The target is the ribonuclease E inhibitor RraB from Lacisediminihabitans sp., or possibly one domain of it. Its site combines a face of beta sheet with an adjoining helix, and the binder is a 63-residue miniprotein. All structures and binding effects here come from computation, not measurement.

Target sequence: MADRGKSLEQLLSLSAEQLDQRLGMDDNLSAVREVEHFSYFARRKNADQARESLAAQGFHVEIGRRGLKTILIARRDEDVLPATVEATVRAVFAIVTNTRGDYDGWGGTVEIA

Starting binder: MKKLWFGYAVTLEEALEIAEELLPDSSYELNPFKENGKYFVMIEDEDGNEYIFRITKEDYEKL

Modelled complex:
């Protein structure tokens, strides 16, 4: 079955759920940590285009291979306050979808004060 | 302090794809668990870092 990307609405809902779970783990959402954003592309050239735009937003981008798909990981030091996460998810989603990719989600350490 | 990492994958296959990218030359263990009616897999690498992914109930039951 072909992979299907998540909609922006799904990603925002899942992000809110992740933040609730982080709070249950005593994550200090205001702490700055390296956050990683995962995307998949059918073609490497589209991932290269996304990397250019993501780098302009301050991300350090790694591009790799997983089977027939190209994987892109965008990393940046971020807090994970709700407003920050919403803004970042919207920005990454826009860049990735404009370059024909599928933004899958994000992760980072749990920072317990 | 252990690095705890929390990403969201819709399927076990997606979680494993991310794990292979994060841990390309490492052994890791899969430890499924459920919490508050939701299903997860915890991937633990050789250094004890824990990477937690949400998965479907169907995929949880395959583990």

Each mutant is compared with the parent, the best design so far. The first parent is the starting binder, which has no reliable placement on the target.

F6T/L22K changes the binder's first strand and first helix, where neither Phe6 nor Leu22 has contacts that can be assigned. Honestly, the prediction looks like a step backward. The mutant also fails to settle on the target, so contacts offer no explanation. The parent stays.

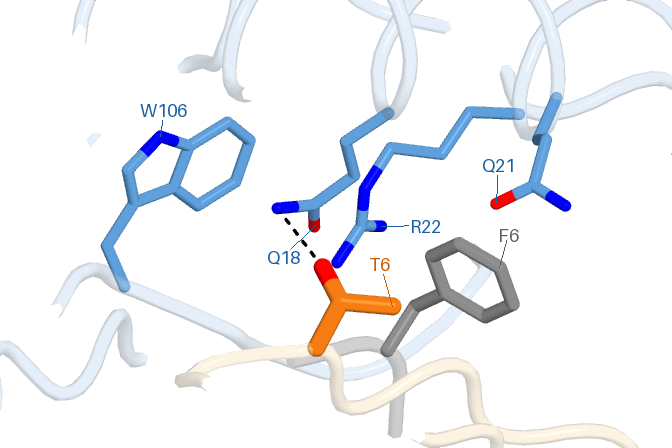
F6T near target Gln18, Gln21, Arg22 and Trp106, with the old side chain gray, the new one orange and target residues blue. Here and below, any dashes link polar atoms that lie close in one sampled model; a bond that most other predictions lack is treated as absent in the text.

T11S/E14R alters binder Thr11 in a loop and Glu14 in the first helix, again with no known contacts. In summary, predicted binding moves upward. A defined complex appears, with Arg14 lying against target Tyr40 and forming a salt bridge to Asp104, although it also sits near the positive Lys69. Ser11 makes no lasting contact. The charge reversal plausibly suits Asp104, but the substitutions are not tested separately. This mutant becomes the parent.

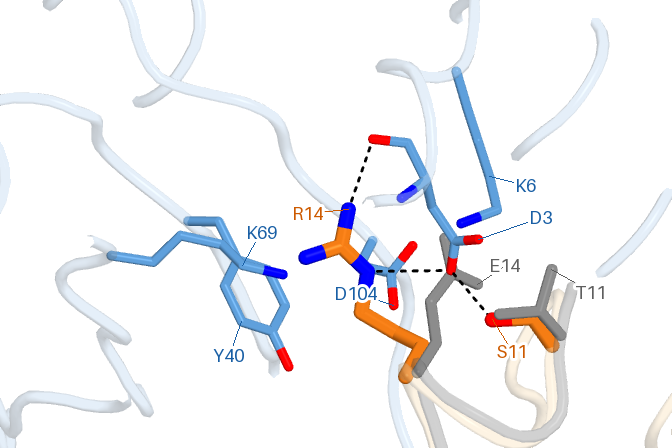
T11S/E14R with target Lys6, Tyr40, Lys69 and Asp104.

W5S replaces binder Trp5, a first-strand residue that hydrogen-bonds to target Glu36 and rests on Phe38, Gly107 and Gly108. The predicted effect is much weaker binding. The model can no longer place the binder with confidence. Glycines leave a flat, open patch on a sheet, which an indole can cover and serine presumably cannot. Trp5 stays.

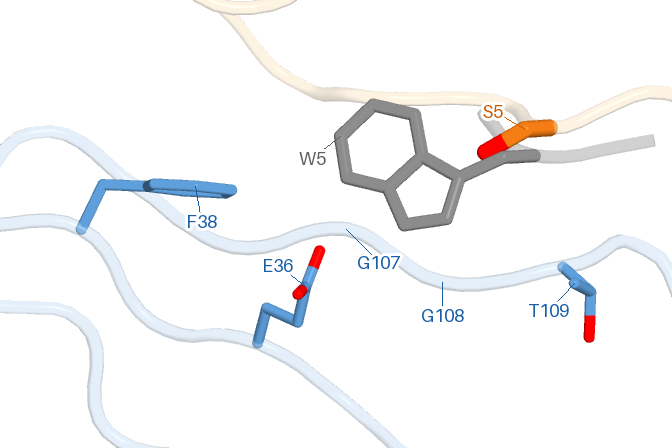
W5S with target Glu36, Phe38, Gly107 and Gly108.

L4V shortens the neighboring binder Leu4, which touches target Val110 and pairs with it backbone to backbone. In the model, this looks like a wash. Val4 keeps both interactions, while binder Tyr8 loses contact with target Glu17. The backbone pairing probably does not need leucine in particular. The parent is unchanged.

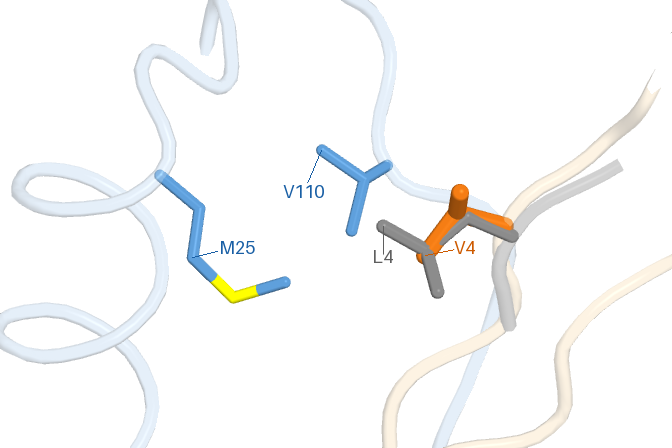
L4V with target Met25 and Val110.

G7Q/F40T changes binder Gly7, a loop residue grazing target Gln18, Trp106 and Gly107, and binder Phe40, which leans on target Gln21 from the third strand. Predicted binding heads sharply downward. No dependable complex remains. Glutamine may crowd a tight spot, or losing Phe40 may undermine the binder's packing. Neither substitution is kept.

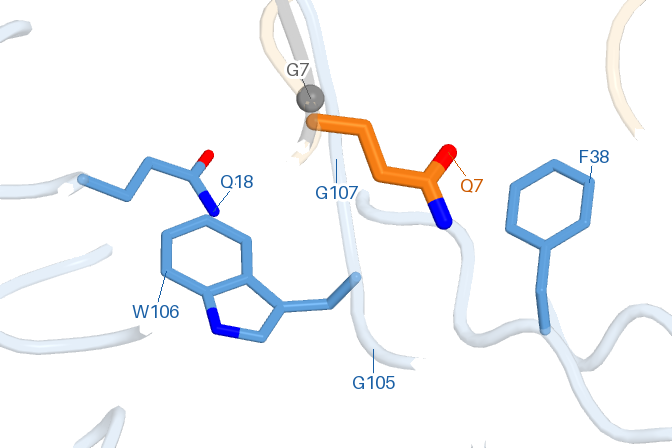
G7Q with target Gln18, Trp106 and Gly107.

F6V/Y8F acts on either side of that glycine. Binder Phe6 contacts target Gln18, Gln21, Arg22 and Met25, with backbone hydrogen bonds to Arg22 and Gly108, while binder Tyr8 lies against target Leu14, Glu17 and Gln18. The expected effect is much stronger binding. Val6 keeps those hydrogen bonds and fits among Gln18, Met25 and Val110. Phe8 meets target Leu11, Leu14, Gly105 and Trp106, and pairs with the Trp106 backbone. Binder Val10 also reaches target Asp104. Together, a smaller side chain and a less polar ring seem to let the binder run closer along the target's strand. This is the new parent.

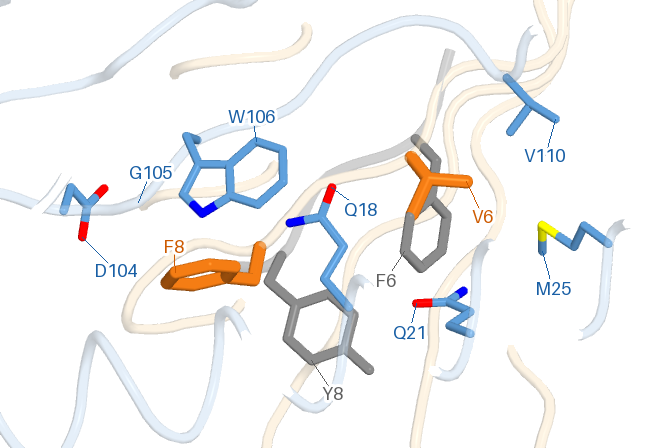
F6V/Y8F with target Gln18, Met25, Gly105, Trp106 and Val110.

W5L puts an aliphatic residue in place of binder Trp5, which now touches target Thr109 as well as Glu36, Phe38, Gly107 and Gly108. Honestly, the model shows a large step backward. The binder again loses its defined position, suggesting that hydrophobicity alone cannot replace a broad, flat ring. The parent stands.

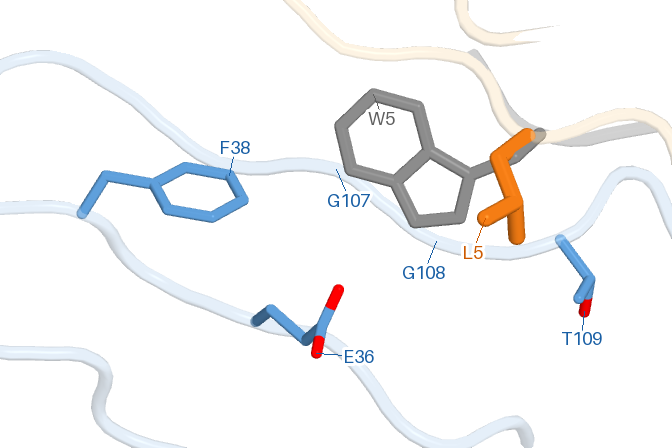
W5L with target Glu36, Phe38 and Gly107 through Thr109.

W5F/F8L changes the same tryptophan along with binder Phe8, which sits against target Leu11, Leu14, Gly105 and Trp106. The computed direction for binding is downward. Phe5 still covers Phe38 and the two glycines, but loses Thr109 and cannot hydrogen-bond to Glu36. Leu8 retains its backbone pairing but misses Leu11, and binder Val10 leaves target Asp104. Either smaller side chain could be responsible, and both are dropped.

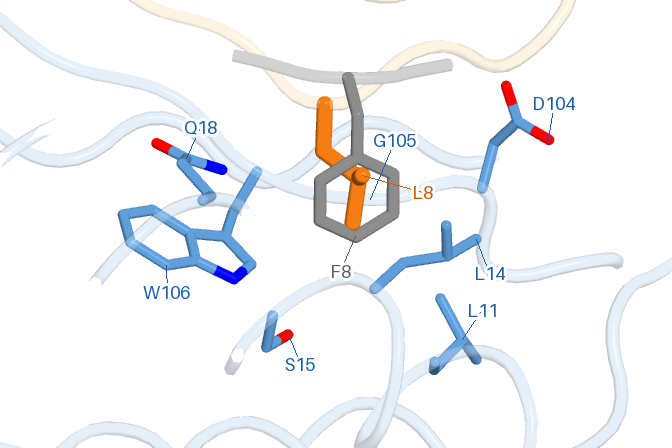
F8L with target Leu11, Leu14, Gly105 and Trp106.

I52A trims binder Ile52, a fourth-strand residue that only brushes target Gln21 and Met25. Binding is predicted to get much weaker. Ala52 has no consistent target contact, and binder Glu17 picks up target Tyr40. These small shifts do not explain the drop, so Ile52 may matter mainly for the binder's own fold. It is retained.

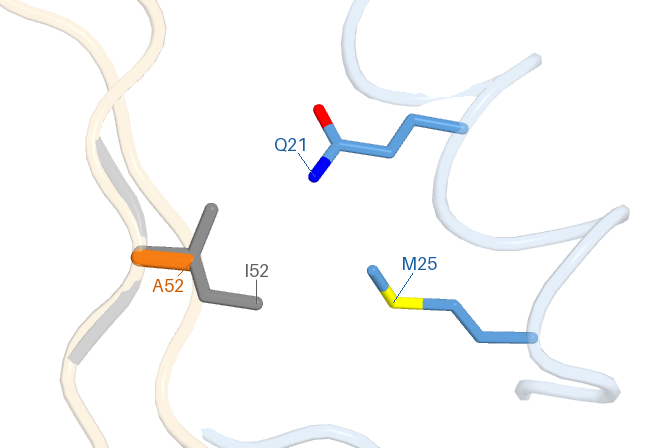
I52A with target Gln21 and Met25.

L4F/E17Y introduces aromatic rings at binder Leu4, beside target Val110, and binder Glu17, which touches target Arg66 from the first helix. As modelled, this looks like a setback. Phe4 adds target Met25 and Tyr17 adds target Tyr40, while binder Lys3 loses target Thr109. The added bulk might disturb the strand's seating, though the contacts do not identify a cause. The parent stays.

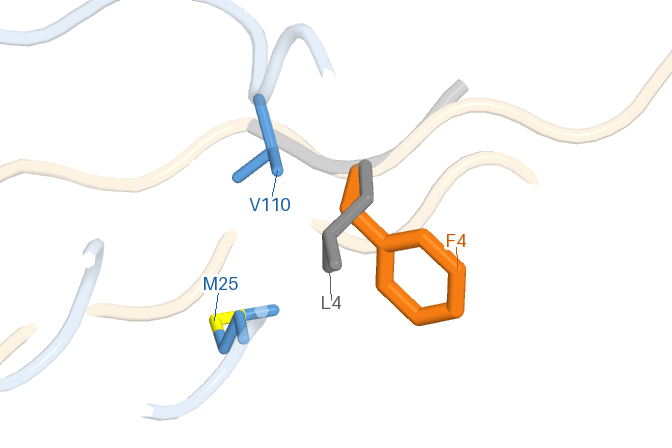
L4F with target Met25 and Val110.

L4I/V10S revisits binder Leu4, still paired with target Val110, and changes binder Val10, a loop residue against target Lys6 and Asp104. In short, predicted binding goes up. Ile4 keeps Val110 and adds Met25, while Ser10 hydrogen-bonds to Asp104 through both backbone and side chain. Target Glu17 gains a salt bridge with binder Lys38 and contact with binder Arg54. Phe4 also reached Met25 in a mutant that fared worse, so the better polar match to Asp104 is an appealing, if unproven, explanation. Both substitutions carry forward.

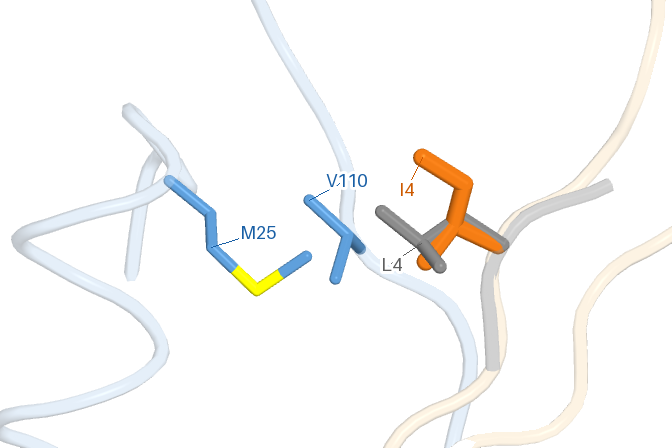
L4I with target Met25 and Val110.

W5Y offers a ring with a hydroxyl in place of binder Trp5, still bonded to target Glu36 and spread over Phe38 and Gly107 through Thr109. The predicted effect is weaker binding. Tyr5 preserves the hydrogen bond and the glycine contacts but loses Phe38 and Thr109. Of the residues tried here, apparently only tryptophan supplies both the donor and the full coverage. It stays.

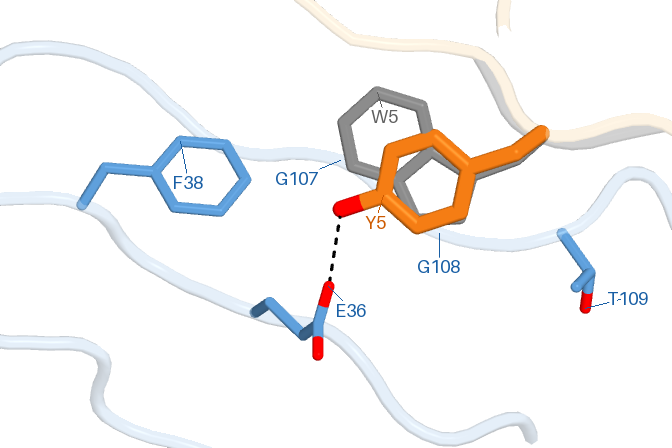
W5Y with target Glu36, Phe38 and Gly107 through Thr109.

F8Y/S10G changes binder Phe8, nestled against target Leu11, Leu14, Gly105 and Trp106, and binder Ser10, the partner of target Asp104. Honestly, the prediction is a major step backward. Tyr8 touches only target Lys6 and Leu14 and no longer pairs with Trp106. Gly10 loses hold of Asp104, and binder Arg54 leaves target Glu17. The hydroxyl may displace the ring, and glycine may loosen the loop. The parent is kept.

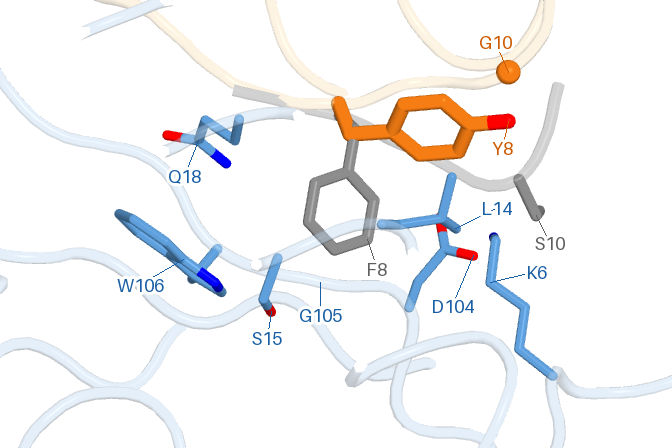
F8Y/S10G with target Lys6, Leu14, Asp104 and Trp106.

I18Y enlarges binder Ile18, a first-helix residue touching target Phe38. The computed trend in binding is upward. Tyr18 keeps Phe38, extends to Ile71 and hydrogen-bonds to Asp104, and binder Leu22 gains target Glu36. Tyrosine seems to suit a hydrophobic patch with an acidic rim. That apparently outweighs losing the hydrogen bond from binder Glu17 to target Tyr40 and the salt bridge from binder Lys38 to target Glu17. This mutant becomes the parent.

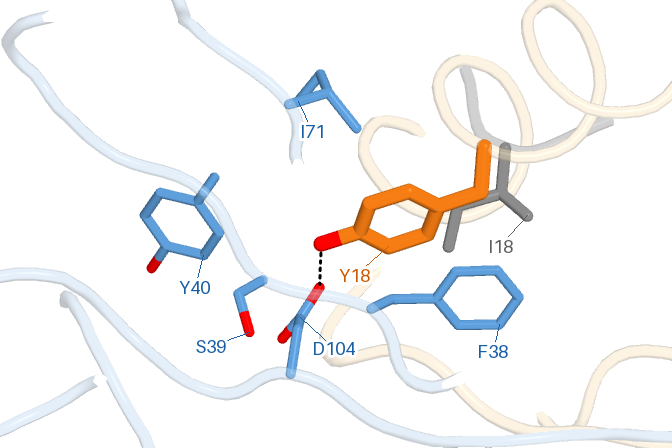
I18Y with target Phe38, Ile71 and Asp104.

F8L/R14S shrinks binder Phe8, which contacts target Leu11, Leu14, Ser15, Gly105 and Trp106, and binder Arg14, which lies on target Tyr40 near Lys69. Binding is expected to get far weaker. Leu8 keeps its backbone pairing but packs against only Leu14 and Gly105, while Ser14 touches and hydrogen-bonds to Tyr40. Binder Glu17 gains target Ile71, and binder Leu22 loses target Glu36. Removing a like-charge neighbor of Lys69 probably cannot offset the reduced packing, although F8L is never tested alone. Both are discarded.

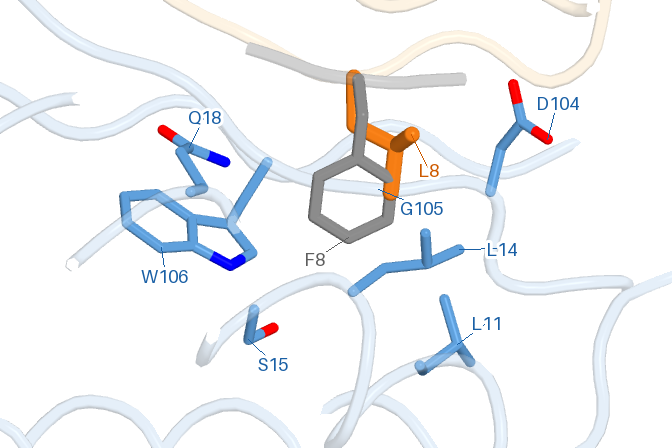
F8L with target Leu11, Leu14, Ser15, Gly105 and Trp106.

S26E adds a charge at binder Ser26, a loop residue with no regular target contact. The modelled result looks like a wash. Glu26 makes no such contact either, presumably being too far away to matter. The parent is unchanged.

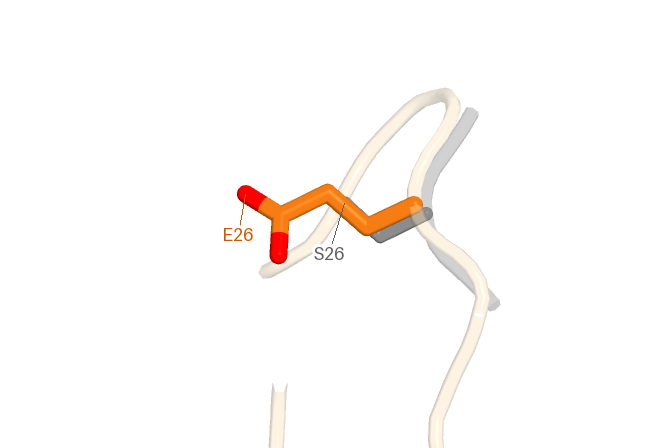
S26E, with no target residue close enough to draw.

A9E/E17W changes binder Ala9, a loop residue skimming target Asp104, and binder Glu17, which rests on target Arg66. In summary, predicted binding rises. Glu9 forms a salt bridge and a backbone hydrogen bond with target Lys6 and touches Leu14. Trp17 spreads over target Arg66, Lys69 and Ile71, whose aliphatic portions can cradle a ring. Elsewhere, binder Val6 packs against target Arg22, Gly7 hydrogen-bonds to target Gln18, and Phe8 trades target Leu11 and Leu14 for Phe38, while Trp5 loses target Thr109. Either substitution could drive the gain, and both are kept.

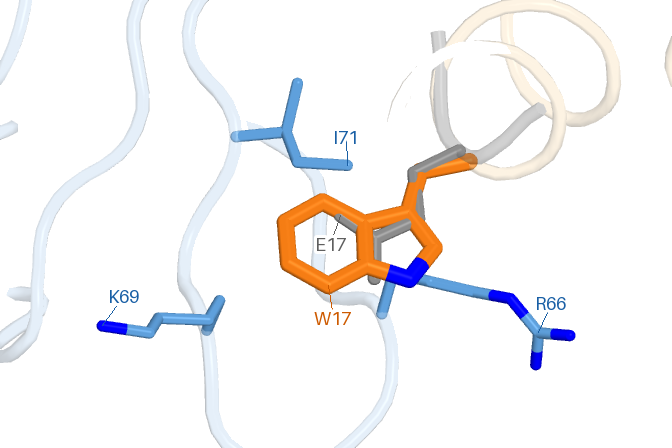
E17W with target Arg66, Lys69 and Ile71.

That mutant is the best design overall, with a confidently modelled interface and predicted binding far better than the start. It carries L4I/F6V/Y8F/A9E/V10S/T11S/E14R/E17W/I18Y.

Final binder: MKKIWVGFESSLERALWYAEELLPDSSYELNPFKENGKYFVMIEDEDGNEYIFRITKEDYEKL

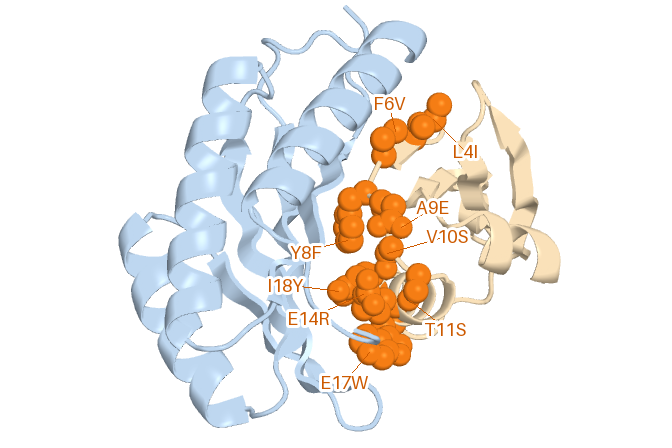
The final complex, with the target pale blue, the binder pale orange and side chains that differ from the start as orange spheres.

For this target, the predictions favor a binder strand paired with the target backbone at Gly108 and Val110. The clearest side-chain preference is tryptophan at binder position 5, covering target Phe38, Gly107 and Gly108 while bonding to Glu36. Around it, the better designs have branched aliphatic residues at 4 and 6, glycine at 7, and phenylalanine at 8 against target Gly105 and Trp106.

In the binder's loop and helix, the predictions favor tyrosine at 18, linking target Phe38 and Ile71 to Asp104. They also support glutamate at 9 for target Lys6, arginine at 14 for target Asp104, and tryptophan at 17 over target Arg66, Lys69 and Ile71, though each arrives with a second substitution. So does serine at 10, whose bonds to Asp104 do not persist in the final model.

The predictions argue against replacing Trp5, trimming Ile52, or changing Gly7 and Phe40 together, and paired substitutions disfavor leucine or tyrosine at 8. Extra bulk or contact is not enough on its own, and the side chains that do best appear to match both the shape and the polarity of the surface beneath them.